# Fitting a nanobody to a YchJ-like protein

The surface in question spans strands, a neighboring helical patch and a long loop, mixing oily side chains with charged ones. It belongs to a bacterial YchJ-like middle NTF2-like domain-containing protein, and the binder covering it is a nanobody.

Target: MSHQTITCPCMTSLPLNECCQPFLSFSKTAPTATALMRSRFTAFALENPQYLVATSHPSTRPAGLELDPDPIWTRLIIHDSIRGGLLDTEGIVEFTAFYEFEGSRGKHHEHSRLTRVDGLWTYVDGIVT

Starting nanobody: QVQLQESGGGLVQAGGSLRLSCAASGNTSSINKYGWYRQAPGKERELVASISRLGIKIYADSVKGRFTISRDNAKNTVYLQMNSLKPEDTAVYYCAASVTERYTFNGDDLDLYNYWGQGTQVTVSS

Computed backbone of the complex, before any changes:
């Protein structure tokens, strides 16, 4: 199955192979907190739990993570970010992820906290509103 | 308020299967995560499996590949399908639900569970 010709689920309007696929394949690492969050949303949408585990902060990393295939992830909106740039070691990203489940629409709004571990951005936790 | 009612426990031979159900009632729209925990005599309560509103499933290493957590939102019910049961799976199994707004996208935390069922006994004979 090829995802390289589709538009990236993370809503950058770029093809997947020019956006999140290099991160999901571990050939590149996300340079900013926002890039990490887009790549994690794409991993959710493409049912890639290995990427989610690998990019989780060790203190919050789950054992045995699996993804339920029934939710369909439809859209991501990044609202704001505080720090999280190329030279930062911490960041906060505010986003809304939209999904469909059992014929109904839903959304997940979060202020996520991210930090670098050994130079790599990781997801720590968040506040859902 | 949320109330949780487990069912489906019982006695089964090693290698057998059971399906536990947990029916939720009350303010079920506030539930962010369900969990199945178990406690064997003389041991601490431990996570067996959990499922979040977003479909994130977590399994204990000891049950991965044998147990499956699932849900039916229309019935406000969560299930634990237990296959290939072993004597060491013998325990009281508890359903739990979390309504907390703090979220670790990947994590599970006992302090996040606000509501607990009464438990159902599962006994696996050799």
């Amino acid at each position: 199955m090829s995802h390289q010709t589709i538009t990236c689920p993370c809503m950058t309007s770029l093809p997947l192979n020019e956006c999140c696929q290099p991160f999901l394949s571990f050939s590149k690492t996300a340079p900013t907190a926002t890039a990490l969050m887009r790549s994690r949303f794409t991993a959710f949408a493409l049912e890639n739990p290995q990427y989610l585990v690998a990019t989780s902060h060790p203190s919050t990393r789950p054992a045995g993570l699996e993804l339920d295939p029934d939710p369909i992830w439809t859209r991501l909106i990044i609202h704001d970010s505080i720090r999280g740039g190329l030279l930062d070691t911490e960041g906060i990203v505010e986003f809304t992820a939209f999904y469909e489940f059992e014929g109904s629409r839903g959304k997940h709004h979060e202020h996520s906290r991210l930090t670098r571990v050994d130079g790599l951005w990781t997801y720590v936790d968040g506040i859902v509103t | 308020q949320v109330q949780l009612q487990e069912s489906g426990g019982g006695l089964v031979q090693a290698g057998g299967s059971l399906r536990l159900s947990c029916a939720a009632s009350g303010n079920t729209s506030s539930i962010n995560k369900y969990g199945w925990y178990r406690q064997a005599p003389g041991k601490e309560r431990e996570l067996v499996a959990s499922i979040s509103r977003l479909g994130i499933k977590i399994y204990a290493d000891s049950v991965k590949g044998r147990f499956t957590i699932s849900r039916d939102n229309a019935k406000n019910t969560v299930y634990l399908q237990m296959n290939s049961l072993k004597p060491e799976d013998t325990a009281v199994y508890y359903c739990a639900a979390s309504v907390t707004e703090r979220y670790t996208f990947n994590g599970d935390d006992l302090d996040l569970y606000n509501y607990w069922g009464q438990g159902t006994q599962v006994t696996v004979s050799s």

All structures and outcomes here are computed, with no experiment behind them. Numbering runs sequentially along each chain, not by an antibody scheme. Each trial changes the working design, the best nanobody so far, and is judged against it. Changes are dropped unless stated otherwise.

## 1. What happens with arginine in place of Ile56 and tyrosine in place of Asn106?

Ile56, in the CDR2 binding loop, rests against the target's Phe44 and Leu65. Asn106, in CDR3, hydrogen-bonds to target Arg40 and Ser56. The variant ranks far lower and cannot be placed confidently. Both replacements are larger, so crowding is plausible.

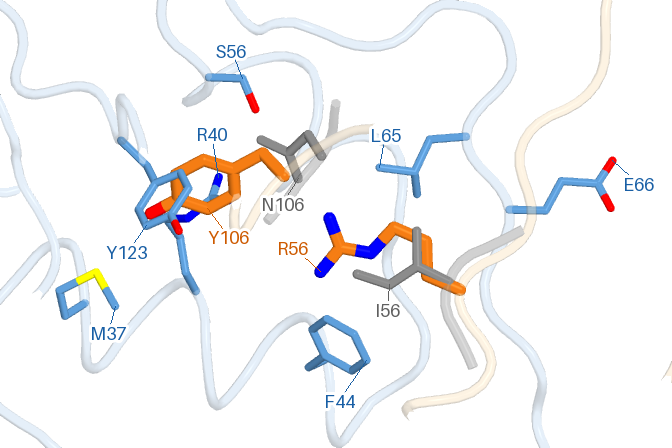
Arg56 and Tyr106 (orange, old side chains gray) overlaid on the earlier pose, near target Arg40, Phe44 and Leu65 (blue). The close-ups each come from a single predicted structure, whose polar contacts are dashed; the text goes by what most predictions agree on, which may be fewer bonds.

## 2. What about aspartate in place of Gly55 and glycine in place of Tyr59?

In CDR2, Gly55 bonds backbone to backbone with target Asp68, and Tyr59 leans on target Glu66. The pair is predicted to weaken binding greatly. No reliable pose emerges, though the new aspartate might repel Asp68.

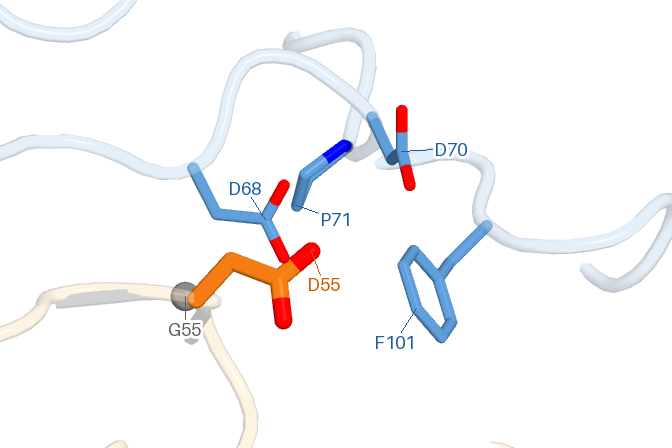
Aspartate in place of Gly55, overlaid on the earlier pose near target Asp68.

## 3. How do phenylalanine in place of Leu54 and threonine in place of Ile56 fare?

CDR2's Leu54 touches target Trp73 and His108, while Ile56 meets target Phe44 and Leu65. The calculation strongly disfavors these changes. The pose is uncertain, but polar threonine may suit that oily patch poorly.

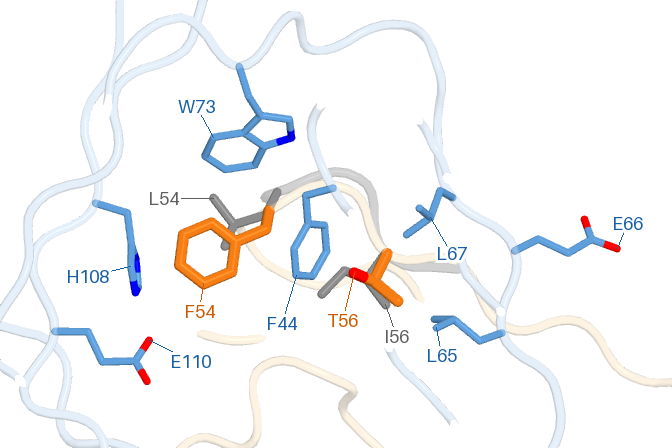
The new Phe54 and Thr56 with target Phe44, Leu65 and Trp73.

## 4. What follows from asparagine in place of Tyr59 and aspartate in place of Gly107?

Tyr59 lies against target Glu66, and CDR3's Gly107 has no steady partner. The ranking is essentially unchanged. Asn59 only grazes Glu66 and Asp107 makes no lasting contact, suggesting that the ring at 59 is dispensable.

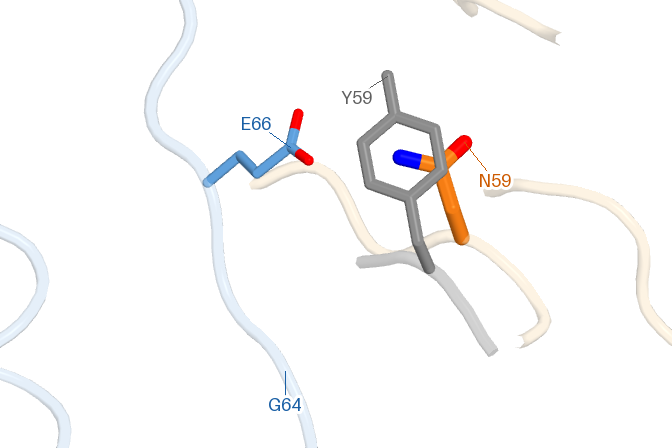
Asparagine in place of Tyr59, beside target Gly64 and Glu66.

## 5. What comes of arginine in place of Lys57 and leucine in place of Gly107?

CDR2's Lys57 pairs its backbone with target Glu66 and touches target Asp68, while Gly107 has no regular contact. The changes are expected to reduce affinity. Charge is preserved, and without a trustworthy pose the cause stays unclear.

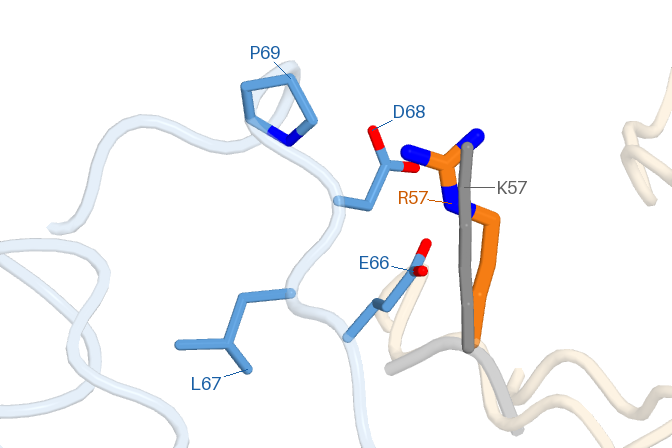
Arginine in place of Lys57, near target Glu66 and Asp68.

## 6. What about asparagine in place of Ile56, glutamate in place of Arg102 and leucine in place of Tyr103?

Ile56 covers target Phe44 and Leu65. In CDR3, Arg102 forms a salt bridge with target Asp125, and Tyr103 contacts target His108, Gly126 and Val128. This variant is inferior by the score, and its placement is doubtful. Glutamate facing Asp125 is one possible cause.

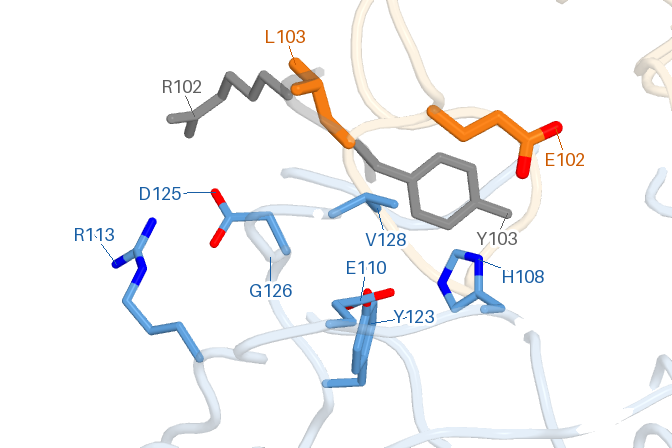
The new Glu102 and Leu103 with target His108, Asp125 and Val128.

## 7. What happens with arginine in place of Gly55 and aspartate in place of Phe105?

Gly55 offers target Asp68 only a backbone bond. CDR3's Phe105 nestles among target Phe44, Leu52 and Tyr123. The pair is predicted to strengthen binding greatly, and both changes enter the working design.

Arg55 keeps the backbone bond, adds a salt bridge to Asp68 and reaches target Pro71 and Phe101. Asp105 trades the ring's oily contacts for a salt bridge with target Arg40 and contact with target Pro62. The nanobody's Arg53 also gains a hydrogen bond to target His108. Pairing opposite charges probably helps, though neither change is tested alone.

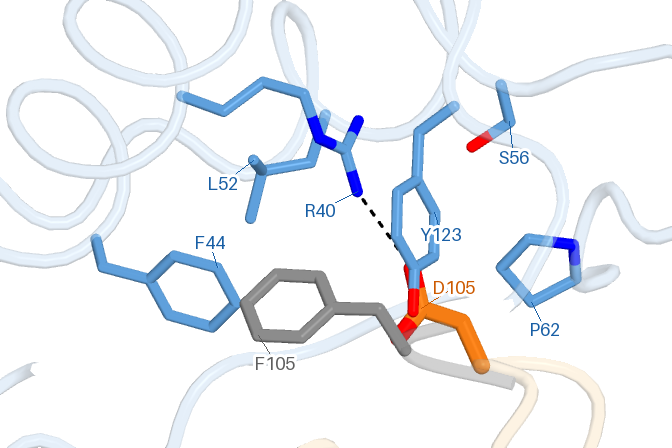
Aspartate in place of Phe105, among target Arg40, Phe44 and Pro62.

## 8. How do phenylalanine in place of Leu54 and valine in place of Tyr103 fare?

Leu54 now touches target Phe44 and His108, while Tyr103 meets target Val128 and the backbone of Gly126. The result ranks much lower. Phe54 contacts target Trp73 and His108, and Val103 keeps the backbone bond, but the nanobody's Arg53 loses its hydrogen bond to His108. The altered side-chain sizes may unsettle this region.

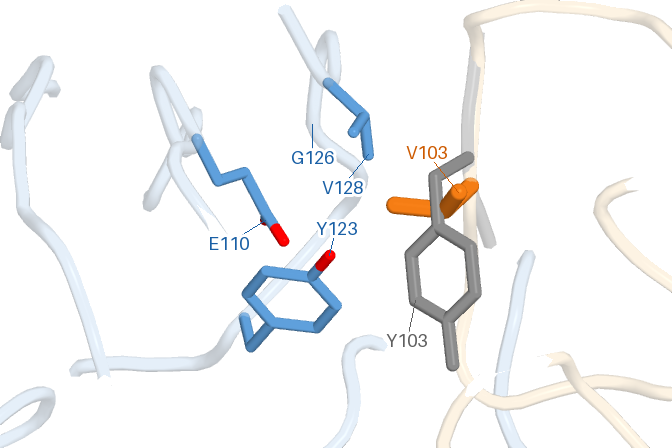
Valine in place of Tyr103, near target Gly126 and Val128.

## 9. What comes of tyrosine in place of Ile58, serine in place of Arg102 and glycine in place of Asp105?

CDR2's Ile58 sits on target Pro62 and Leu65. Arg102 and Asp105 pair with target Asp125 and Arg40, respectively. Predicted binding weakens sharply, with no dependable pose. Removing these charges is a likely contributor.

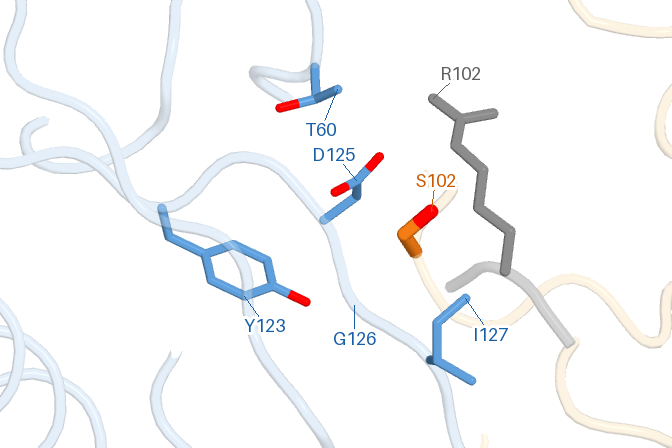
Serine in place of Arg102, overlaid on the earlier pose near target Asp125.

## 10. What about threonine in place of Arg102 and asparagine in place of Asp105?

The old residues form salt bridges with target Asp125 and Arg40. Their replacements are heavily disfavored by the calculation. The pose is unresolved, but since asparagine roughly preserves aspartate's shape, lost charge at either position is a reasonable suspect.

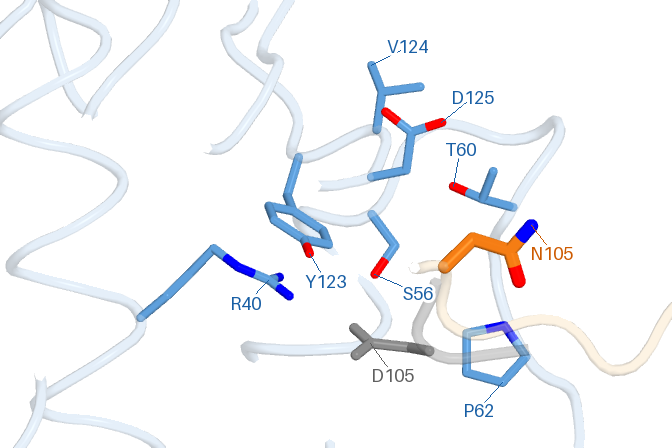
Asparagine in place of Asp105, near target Arg40 and Ser56.

## 11. What follows from aspartate in place of Ser52 and glycine in place of Arg55?

CDR2's Ser52 has no steady target contact, whereas Arg55 engages target Asp68, Pro71 and Phe101. The changes are expected to enhance affinity, and both are carried forward.

Gly55 retains just the backbone bond, and Asp52 finds no consistent partner. The nanobody's Asn73 and Ala74 gain hydrogen bonds to target Glu102, perhaps because the loop settles differently. Arg55 thus appears unnecessary here, hinting that Asp105 matters more in trial 7.

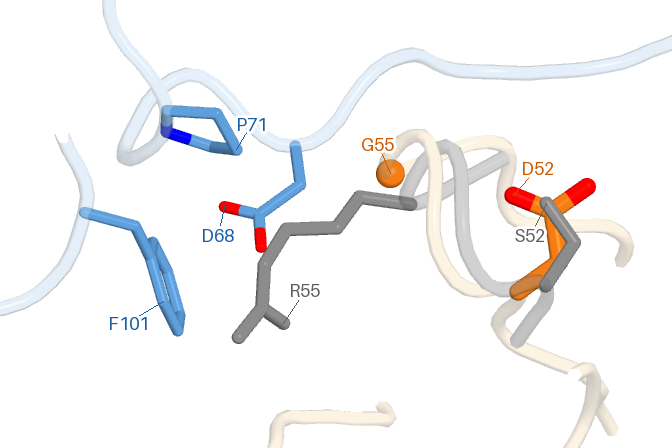
The new Asp52 and restored Gly55 with target Asp68, Pro71 and Phe101.

## 12. What happens with tyrosine in place of Gly55 and threonine in place of Ile58?

Gly55 bonds to the backbone of target Asp68, and Ile58 touches target Pro62. This version ranks lower. Tyr55 adds contacts with target Pro71, Tyr99 and Phe101, but Thr58 merely brushes target Gly64, and the nanobody's Asn73 loses its hold on target Phe101 and Glu102. Those losses may outweigh the added packing.

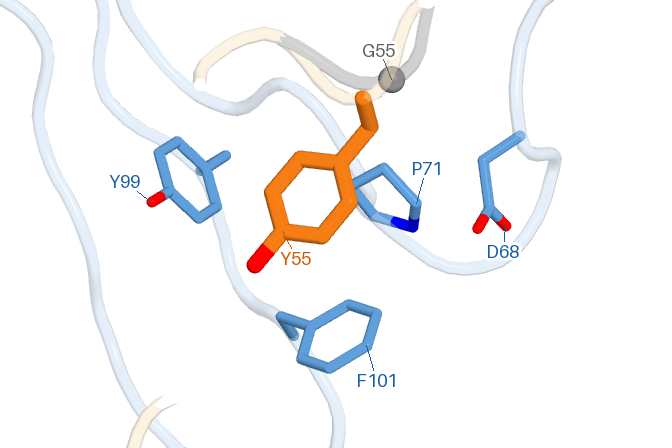
Tyrosine in place of Gly55, among target Asp68, Pro71, Tyr99 and Phe101.

## 13. How do histidine in place of Tyr59 and isoleucine in place of Glu101 fare?

Tyr59 rests on target Glu66, and CDR3's Glu101 pairs its backbone with target Val128. The variant is far inferior by the score. His59 hardly reaches Glu66, while Ile101 keeps the backbone bond and touches target Ile127. The nanobody's Arg53 loses its hydrogen bond to target His108, but the contacts do not clearly explain so large a drop.

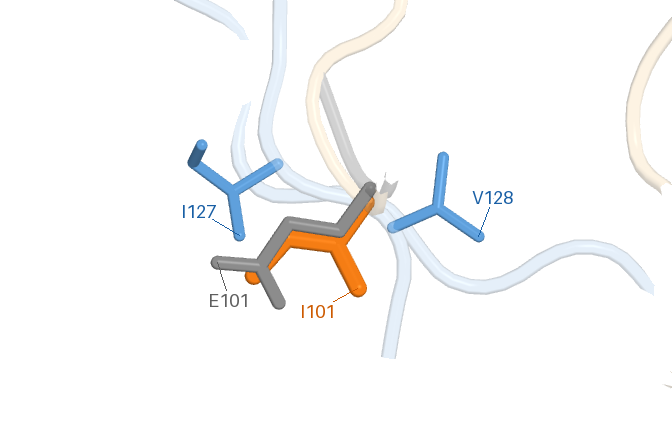
Isoleucine in place of Glu101, beside target Ile127 and Val128.

## 14. What about threonine in place of Asp52 and phenylalanine in place of Asp105?

Asp52 lacks a steady partner, while Asp105 now bonds to target Ser56 as well as Arg40. Expected affinity falls steeply, and no convincing pose is found. Phenylalanine's side chain can make neither polar bond, which may be the cost.

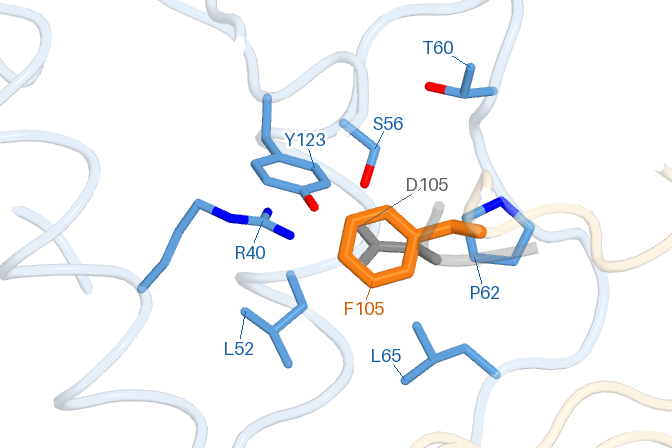
Phenylalanine in place of Asp105, near target Arg40 and Ser56.

## 15. What comes of valine in place of Thr104 and phenylalanine in place of Asp105?

CDR3's Thr104 touches target Thr60, and Asp105 holds target Arg40 and Ser56. The pair ranks far lower. Val104 only skims the target, while Phe105 presses against target Arg40, Phe44, Leu52, Pro62 and Leu65. Broad packing apparently cannot make up for the lost polar bonds.

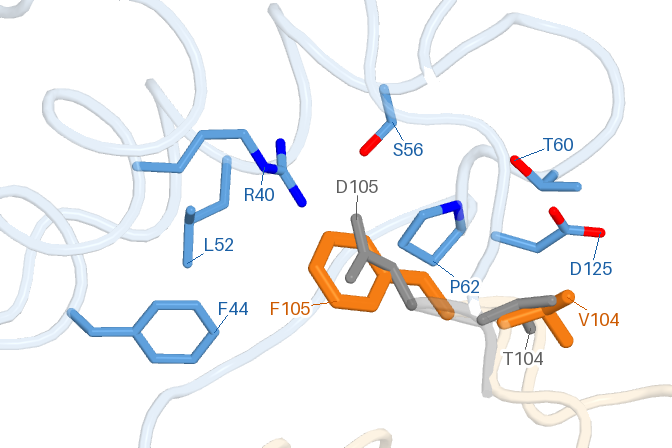
The new Val104 and Phe105 with target Arg40, Phe44 and Thr60.

## 16. What happens with phenylalanine in place of both Tyr59 and Tyr103, and threonine in place of Val99?

Tyr59 meets target Glu66, and Tyr103 contacts target Tyr123, Gly126 and Val128. CDR3's Val99 has no stable contact. The calculation favors this combination, which becomes the working design.

Phe59 stays on Glu66, and Thr99 has no steady partner. Phe103 keeps Gly126 and Val128, touches target His108 and makes a backbone hydrogen bond with Tyr123. The nanobody's Ile58 also regains target Leu65. Shedding the hydroxyls may let the rings seat better, though credit cannot be divided among the changes.

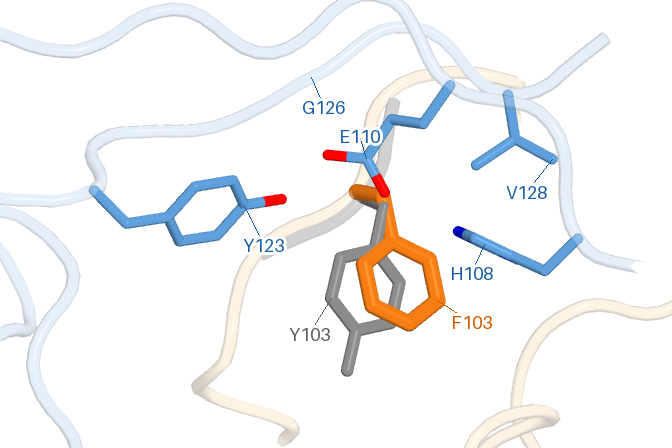
Phenylalanine in place of Tyr103, among target His108, Tyr123 and Val128.

## 17. What follows from serine in place of Thr104 and phenylalanine in place of Asp105?

Thr104 lies against target Thr60 and Asp125, and Asp105 bonds to target Arg40 and Ser56. These changes are predicted to weaken binding substantially. Ser104 makes only glancing contact, and Phe105 touches just target Pro62. Losing aspartate's bonds is again the likely problem.

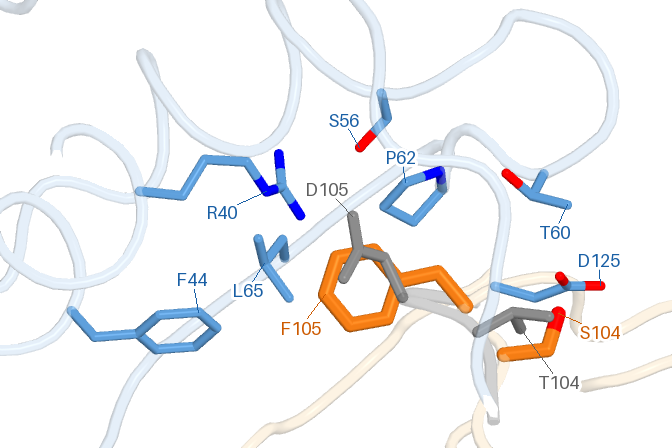
The new Ser104 and Phe105 with target Arg40, Thr60 and Pro62.

## 18. How do histidine in place of Lys57 and threonine in place of Ile58 fare?

Lys57 lies along target Glu66 and Asp68, and Ile58 covers target Pro62 and Leu65. The variant is strongly disfavored by the calculation. Its placement is unreliable, but less positive charge and less oily surface could both suit this target loop poorly.

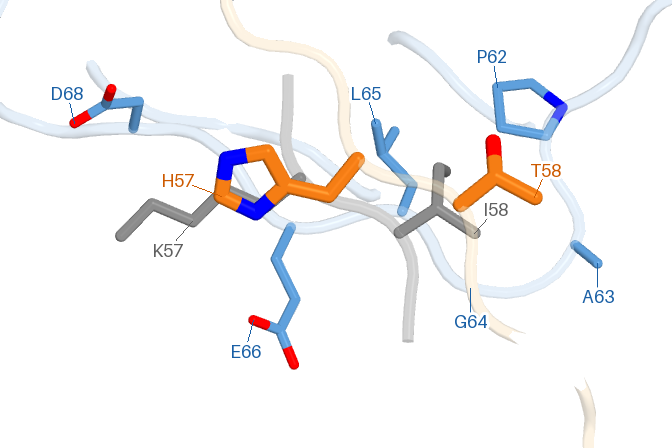
The new His57 and Thr58 with target Pro62, Leu65, Glu66 and Asp68.

## What does this target want from a binder?

The design from trial 16 is best overall and ranks far above the start. It carries Asp52, Phe59, Thr99, Phe103 and Asp105, and its interface is confidently predicted.

Final nanobody: QVQLQESGGGLVQAGGSLRLSCAASGNTSSINKYGWYRQAPGKERELVASIDRLGIKIFADSVKGRFTISRDNAKNTVYLQMNSLKPEDTAVYYCAASTTERFTDNGDDLDLYNYWGQGTQVTVSS

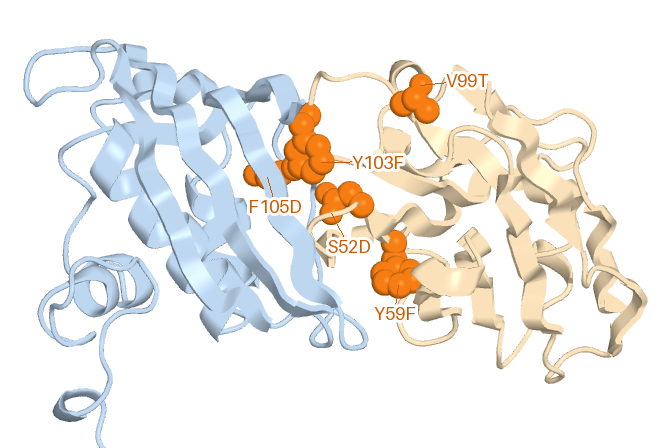
The final complex, with the target pale blue, the nanobody pale orange and side chains that differ from the start as orange spheres.

In CDR3, the predictions favor aspartate at 105 facing target Arg40 and Ser56, arginine at 102 facing target Asp125, and an aromatic ring at 103 against target His108 and Val128.

In CDR2, they favor aliphatic side chains at 54, 56 and 58 over the target's Trp73, Phe44, Leu65 and Pro62. Between them, the nanobody's Gly55 and Lys57 bond to the target loop's backbone, with the lysine near its acidic residues.

Because the changes come in groups, these preferences remain inferences. The predictions argue against removing the charges at 102 and 105, putting polar residues at 56 or 58, and adding bulk merely to touch more of the target.